The target is the F subunit of the V-type ATPase from Microsporidia.

Target sequence: MKERTLVGLIADEGMVKGFQMTGLVFDKKNPNFHMVTPTTSDEQLEQLFEELVVRPDIAIVFVGDFVAERIKTSMGRWRALVPTVLAIPTKTGCH

Starting binder sequence: SKELREILEKVKEAKKRVPNIRLNPPKEEKKIMEEIKDDLEFQLKFAFGRAIRAIIEGDEEDLEEAIERYDEVYEKILEEENQ

Predicted complex (target, then binder):
Amino acid sequence: MKERTLVGLIADEGMVKGFQMTGLVFDKKNPNFHMVTPTTSDEQLEQLFEELVVRPDIAIVFVGDFVAERIKTSMGRWRALVPTVLAIPTKTGCH
Amino acid sequence: SKELREILEKVKEAKKRVPNIRLNPPKEEKKIMEEIKDDLEFQLKFAFGRAIRAIIEGDEEDLEEAIERYDEVYEKILEEENQ
Repeated sequence: MKERTLVGLIADEGMVKGFQMTGLVFDKKNPNFHMVTPTTSDEQLEQLFEELVVRPDIAIVFVGDFVAERIKTSMGRWRALVPTVLAIPTKTGCH
Repeated sequence: SKELREILEKVKEAKKRVPNIRLNPPKEEKKIMEEIKDDLEFQLKFAFGRAIRAIIEGDEEDLEEAIERYDEVYEKILEEENQ
């Protein structure tokens, strides 16, 4: 039985690097961190989200706030407690 | 930092449900902060990651230090935007 030992991340370059530098584990063989930009399509963002939340080895999925705004319907449809899906701040001074 | 603490409380609750999240040894934070001293936005994101790690480790002292650092950097960013 697989345990949930990883966290997932969909965010900008800075947050992805910040997670890695603090020692949150990145799996090179099956990437759990996805660096995206404003030009990444809604379809790709949705695909990345769906791939992360169905993984049996992910405990928490963190979604950068700019990504969460674009895929909020998919995030809202996720009903399971595990993995927990959380939007996180990546923009400063935004309201 | 009320908004930050609200998010971090949700992370704490999520961690309780899944206690076996793995961590690598941390990189030397003092050297990292010196390398990024002029990049306030990256400093903010690094502090956030430090807070997440602290929650996973259950290290409340390091969590409070990460929050203080996050808030300090956030204030500096706001000050620069107002100039």

None of these binders has been made or assayed, and all structures and effects on binding are predictions.

The first variant, I32->L + R50->E, ranks about level with the starting design, which remains the parent. Leucine preserves the hydrophobic contact with target M21. Arginine and glutamate both only graze target T22, suggesting that charge at binder position 50 matters little.

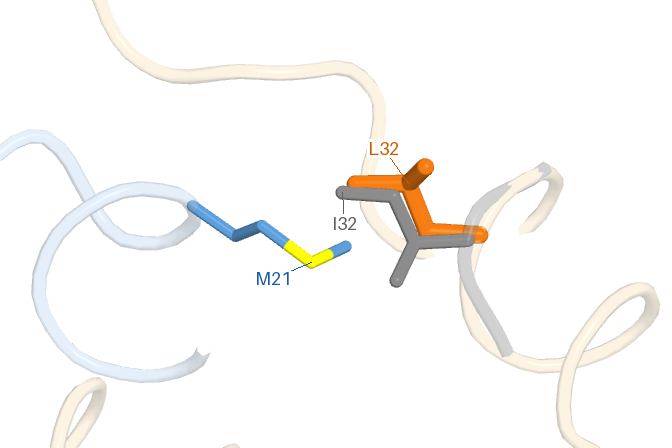
I32->L beside target M21, with the old side chain in gray, the new one in orange and target residues in blue. Dashes in these pictures mark polar contacts in a single prediction; the description keeps to bonds found in a majority of the models.

N24->P + K45->Y ranks far worse than the parent. Proline, which has no amide hydrogen, loses the backbone hydrogen bond between the binder's loop and target G23. Tyrosine gains a hydrogen bond to the backbone of target K91 but gives up the salt bridge with target D12. Either polar loss could be responsible, and binder L23, K27 and F42 also lose contacts.

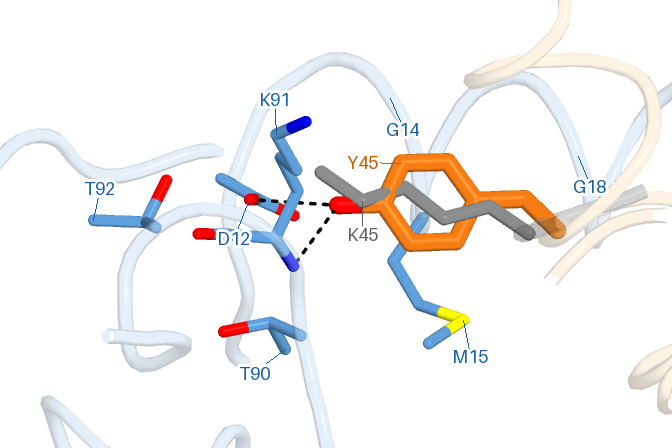
K45->Y among target D12, G14, M15, T90 and K91.

The calculation strongly disfavors L23->P + F46->L. Binder L23 rests against target L24, whereas proline only brushes target G23 and V25 and may constrain the loop. Leucine at 46 retains target M21 and T22 and adds G18, so the contacts point more toward the loop substitution, although it is not tested alone.

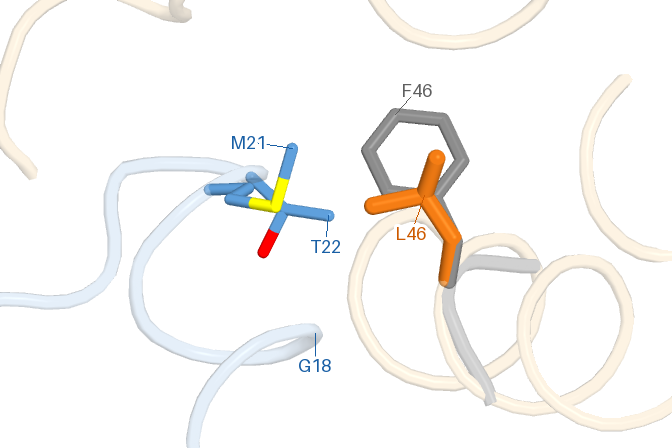
F46->L with target G18, M21 and T22.

I21->H + F48->L comes out behind in the prediction. The more polar histidine lacks the firm contact that isoleucine makes with target V7 and A59. Leucine at 48 keeps target M15, I88 and P89 but no longer reaches F19. Both substitutions plausibly leave hydrophobic surface less well covered.

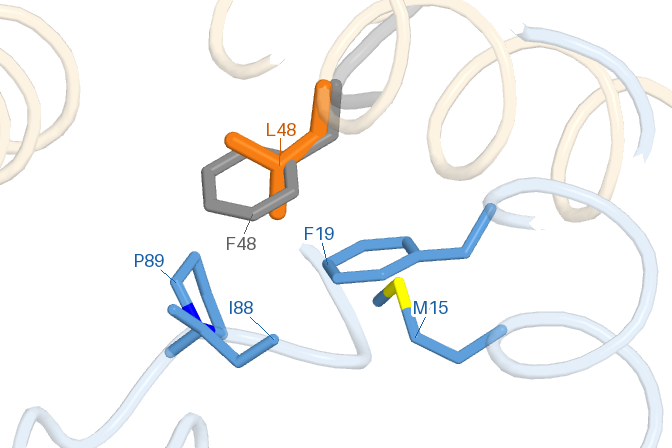
F48->L with target M15, F19, I88 and P89.

V18->D + R53->M ranks worse. Aspartate stays against target R4 and A59 but loses V82, and forms no salt bridge with the arginine. Methionine lies along target T22, G23 and L24 at the expense of the hydrogen bond from binder R53 to the T22 backbone. A charge in a partly nonpolar site and a missing hydrogen bond may both contribute.

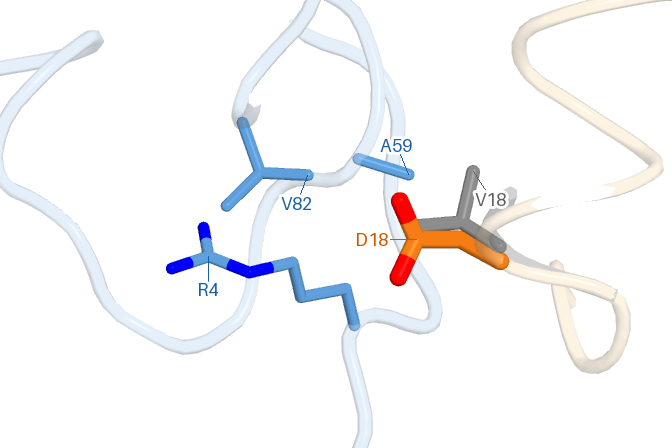
V18->D beside target R4, A59 and V82.

P25->H + R50->Y leaves the ranking essentially unchanged, and the parent is kept. Binder position 25 goes from a glancing contact with target G23 to no steady contact. Tyrosine settles against target T22, while binder K27 leaves target M21. With glutamate also tolerated, position 50 appears permissive.

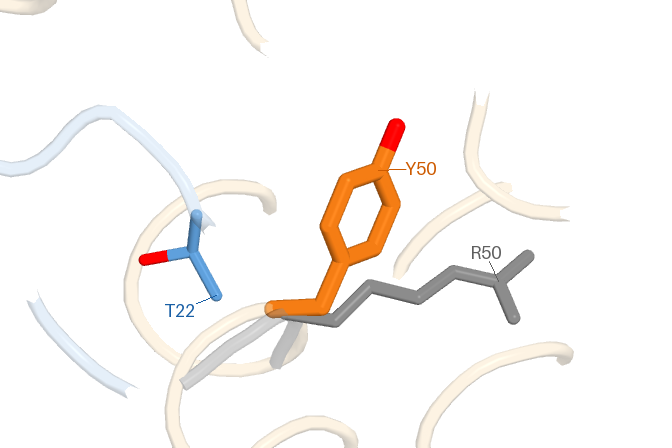
R50->Y next to target T22.

K27->M + Y70->L is disfavored by the calculation. Methionine keeps the contact with target M21 and adds a backbone hydrogen bond to it, while position 70 loses only a faint contact with target P89. The explanation may be indirect, since binder F48 loses target F19 and P89, and binder I52 shifts from target L24 to F19.

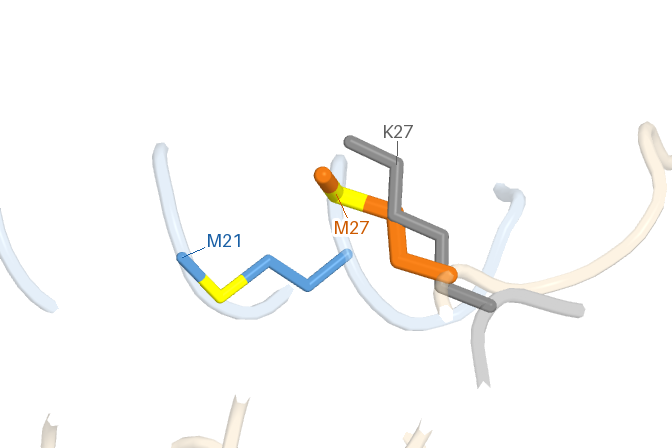
K27->M beside target M21.

R17->Q + F42->Y falls behind the parent in the prediction. Glutamine touches target L81 but loses arginine's contact with V82 and its hydrogen bond to T84, perhaps because it is shorter. Binder V18 also leaves V82. Tyrosine at 42 retains target G14 and K17 but loses G18 and M21. The cost cannot be assigned to one site.

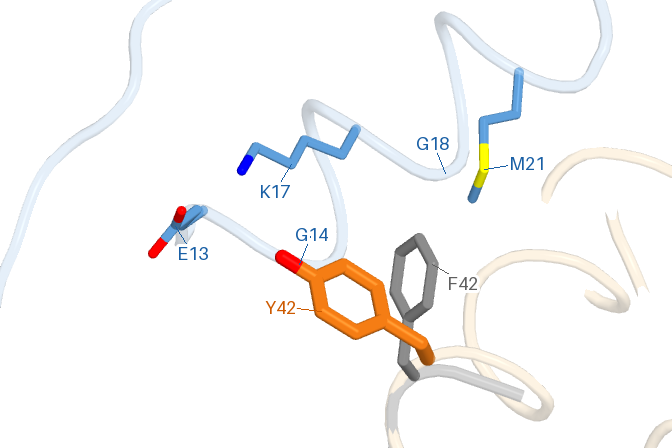
F42->Y with target G14, K17, G18 and M21.

K10->L + V11->K ranks much worse. Leucine extends the contact at position 10 from target L86 to F62 and I88, but lysine at 11 loses valine's contact with F62 and finds no replacement. Binder I7 and A14, in the same first helix, also lose their contacts. A charged side chain facing this hydrophobic patch may displace the helix.

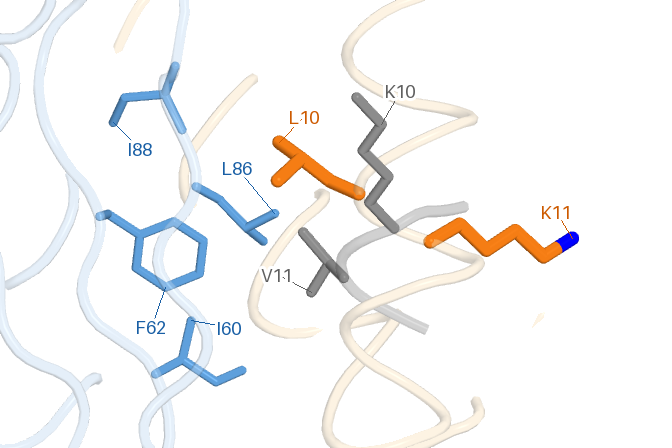
K10->L + V11->K facing target I60, F62, L86 and I88.

The prediction places K10->L + I21->A behind the parent. Here leucine simply keeps the contact with target L86. Alanine loses target V7 and A59, and nearby binder N20 loses its hydrogen bond to target E3. Together with the histidine result, this suggests that position 21 needs a bulky aliphatic side chain, though the shared K10->L cannot be ruled out as a cause of this decline and the previous one.

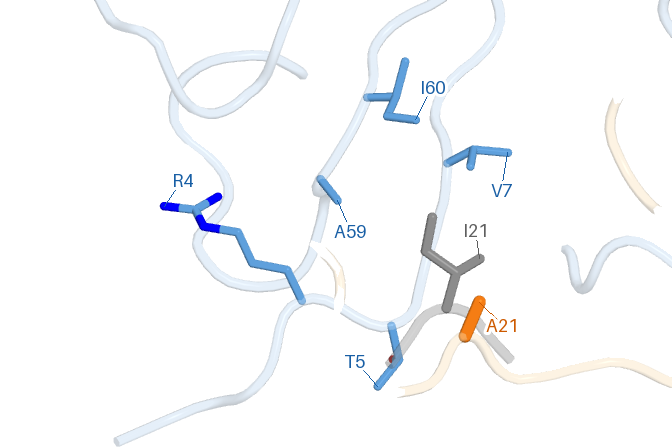
I21->A with target T5, V7, A59 and I60.

L23->E + K45->H is heavily disfavored. Glutamate, like proline, loses the hydrophobic contact with target L24. Histidine forms hydrogen bonds to the backbone of target G14, M15 and T90 but, like tyrosine, makes no salt bridge with D12. Each loss has now accompanied a large decline with a different partner substitution, which suggests that both contacts matter.

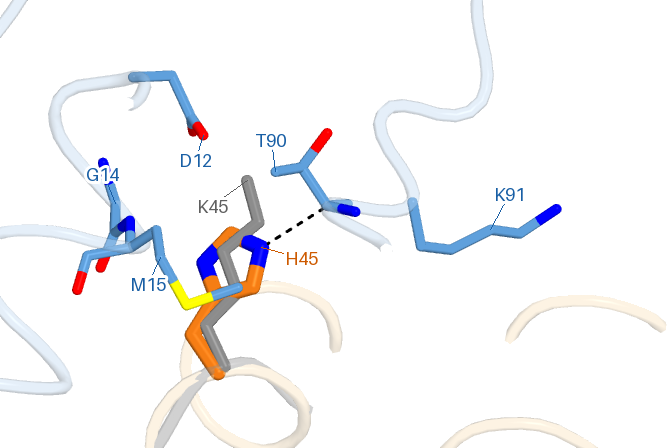
K45->H among target D12, G14, M15 and T90.

E29->W + Y74->S ranks better and becomes the parent. Glutamate at 29, in the binder's second helix, has no steady target contact, whereas the large tryptophan ring reaches target T22. Serine at 74 retains little of tyrosine's contact with target T92, and binder K27 and K45 lose target M21 and T90, respectively. The added surface against T22 is a plausible source of the gain, but neither substitution is isolated.

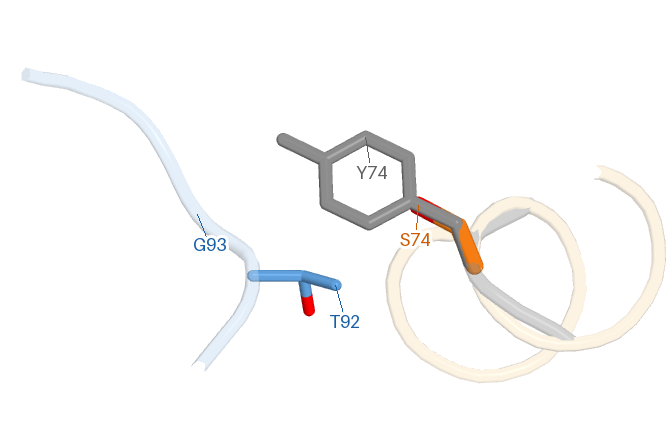
Y74->S near target T92 and G93.

Against this new parent, F46->S + I52->L comes out far behind in the prediction. Serine is small and polar, and hardly contacts target M21 and T22, which phenylalanine covers. Leucine at 52 keeps target F62 but trades L24 for F19. Binder W29 also loses T22, so reduced coverage of this target helix may account for much of the decline.

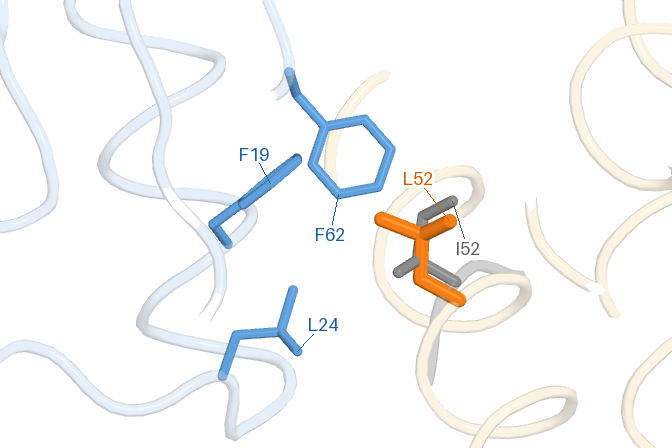
I52->L with target F19, L24 and F62.

N24->Q + R53->A ranks worse. Glutamine preserves the backbone hydrogen bond to target G23, though not the close fit against that residue. Alanine cannot make arginine's hydrogen bond to the target T22 backbone, and binder W29 again loses T22. The methionine variant at 53 lacks the same bond, making its loss a reasonable suspect.

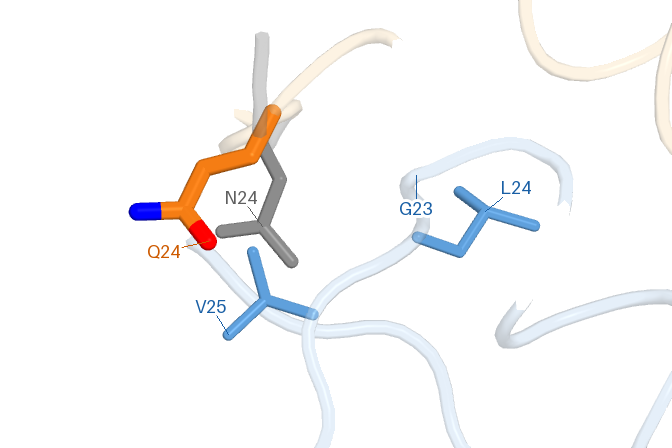
N24->Q beside target G23, L24 and V25.

The calculation favors F42->M + D71->E, which is carried forward as the parent. Methionine, in the binder's third helix, keeps target G14 and K17 and gives up G18 and M21, while position 71 has no steady target contact before or after. Tyrosine at 42 has the same contacts in a disfavored variant, so these do not explain the gain. One difference is that binder I36 now meets target M21, possibly because the flexible methionine allows a closer fit.

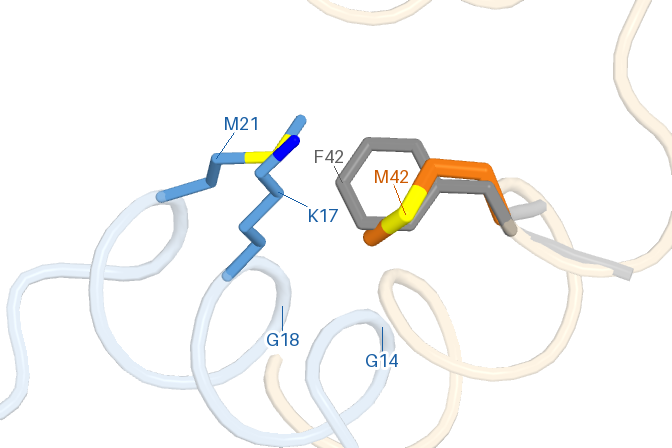
F42->M with target G14, K17, G18 and M21.

K10->G + R53->L ranks below that parent. Glycine removes the side chain that lies against target L86 and may destabilize the first helix. Leucine, like methionine and alanine before it, loses the hydrogen bond to the target T22 backbone. Binder L23 and N24 also fit less closely against target L24 and G23.

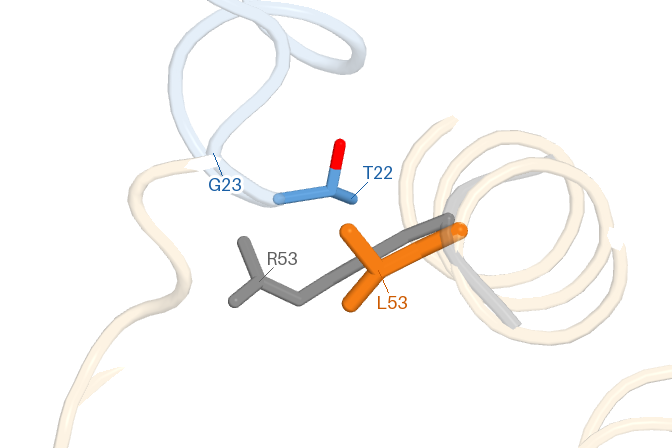
R53->L near target T22 and G23.

I21->T + G49->L is disfavored by a wide margin. The smaller, more polar threonine loses firm contact with target V7, A59 and, in this parent, I60. Leucine at 49 adds contacts with target M15, G18, F19 and T22, but binder I36, M42 and K45 lose target M21, K17 and G14, respectively. Bulk in place of glycine may wedge the binder away from the target helix.

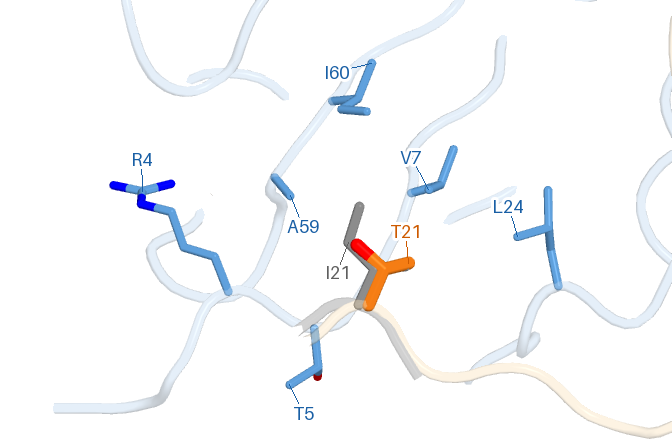
I21->T with target R4, T5, V7, A59 and I60.

S1->T + I52->V comes out behind in the prediction. Binder position 1 has no steady target contact with either side chain. Valine, one carbon smaller than isoleucine, keeps target F62 but loses L24, as leucine does. This loss is the likelier cause and suggests that isoleucine's length and branching suit the space between the two residues.

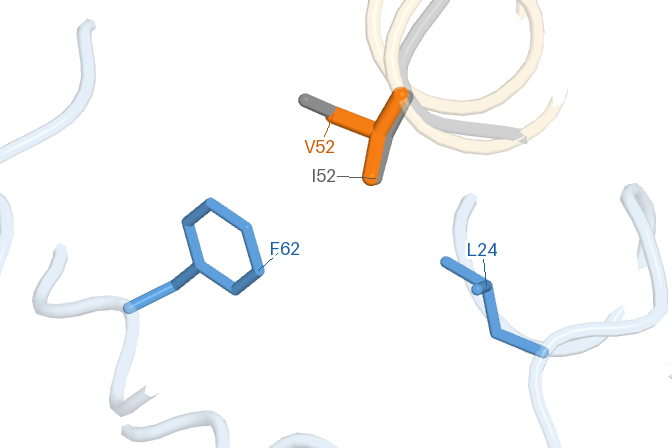
I52->V with target L24 and F62.

The best design carries E29->W + F42->M + D71->E + Y74->S. It ranks better than the starting design, and its interface is predicted with confidence.

Final binder sequence: SKELREILEKVKEAKKRVPNIRLNPPKEWKKIMEEIKDDLEMQLKFAFGRAIRAIIEGDEEDLEEAIERYEEVSEKILEEENQ

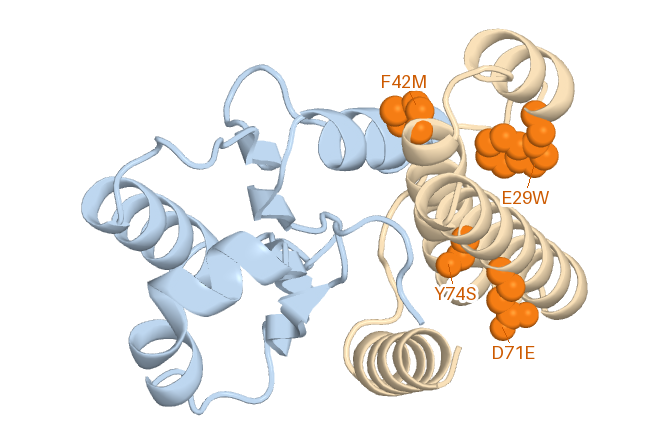
The final complex, with the target in pale blue, the binder in pale orange and the side chains that differ from the start as orange spheres.

Although the substitutions come in pairs and single-site preferences are therefore inferred, the predictions favor close-fitting hydrophobic side chains across most of this interface. Binder V11 and I52 meet target F62, with I52 also reaching L24. In the binder's loop, V18 covers target A59 and V82, I21 covers V7, A59 and I60, and L23 meets L24. Aromatic F46 and F48 cover target M21 and T22, and M15, F19, I88 and P89, respectively. The favored variants add tryptophan at 29 against target T22 and methionine at 42 against target G14 and K17.

The calculation also favors keeping specific polar contacts: the salt bridge from binder K45 to target D12, the hydrogen bonds from binder R17 to target T84 and from binder R53 to the target T22 backbone, and the backbone pairing of binder N24 with target G23. Binder positions 25 and 50 appear tolerant. The predictions argue against proline at 23 or 24, charged side chains at 11, 18 or 23, smaller or more polar ones at 21, 46, 48 or 52, glycine at 10, and bulk at 49.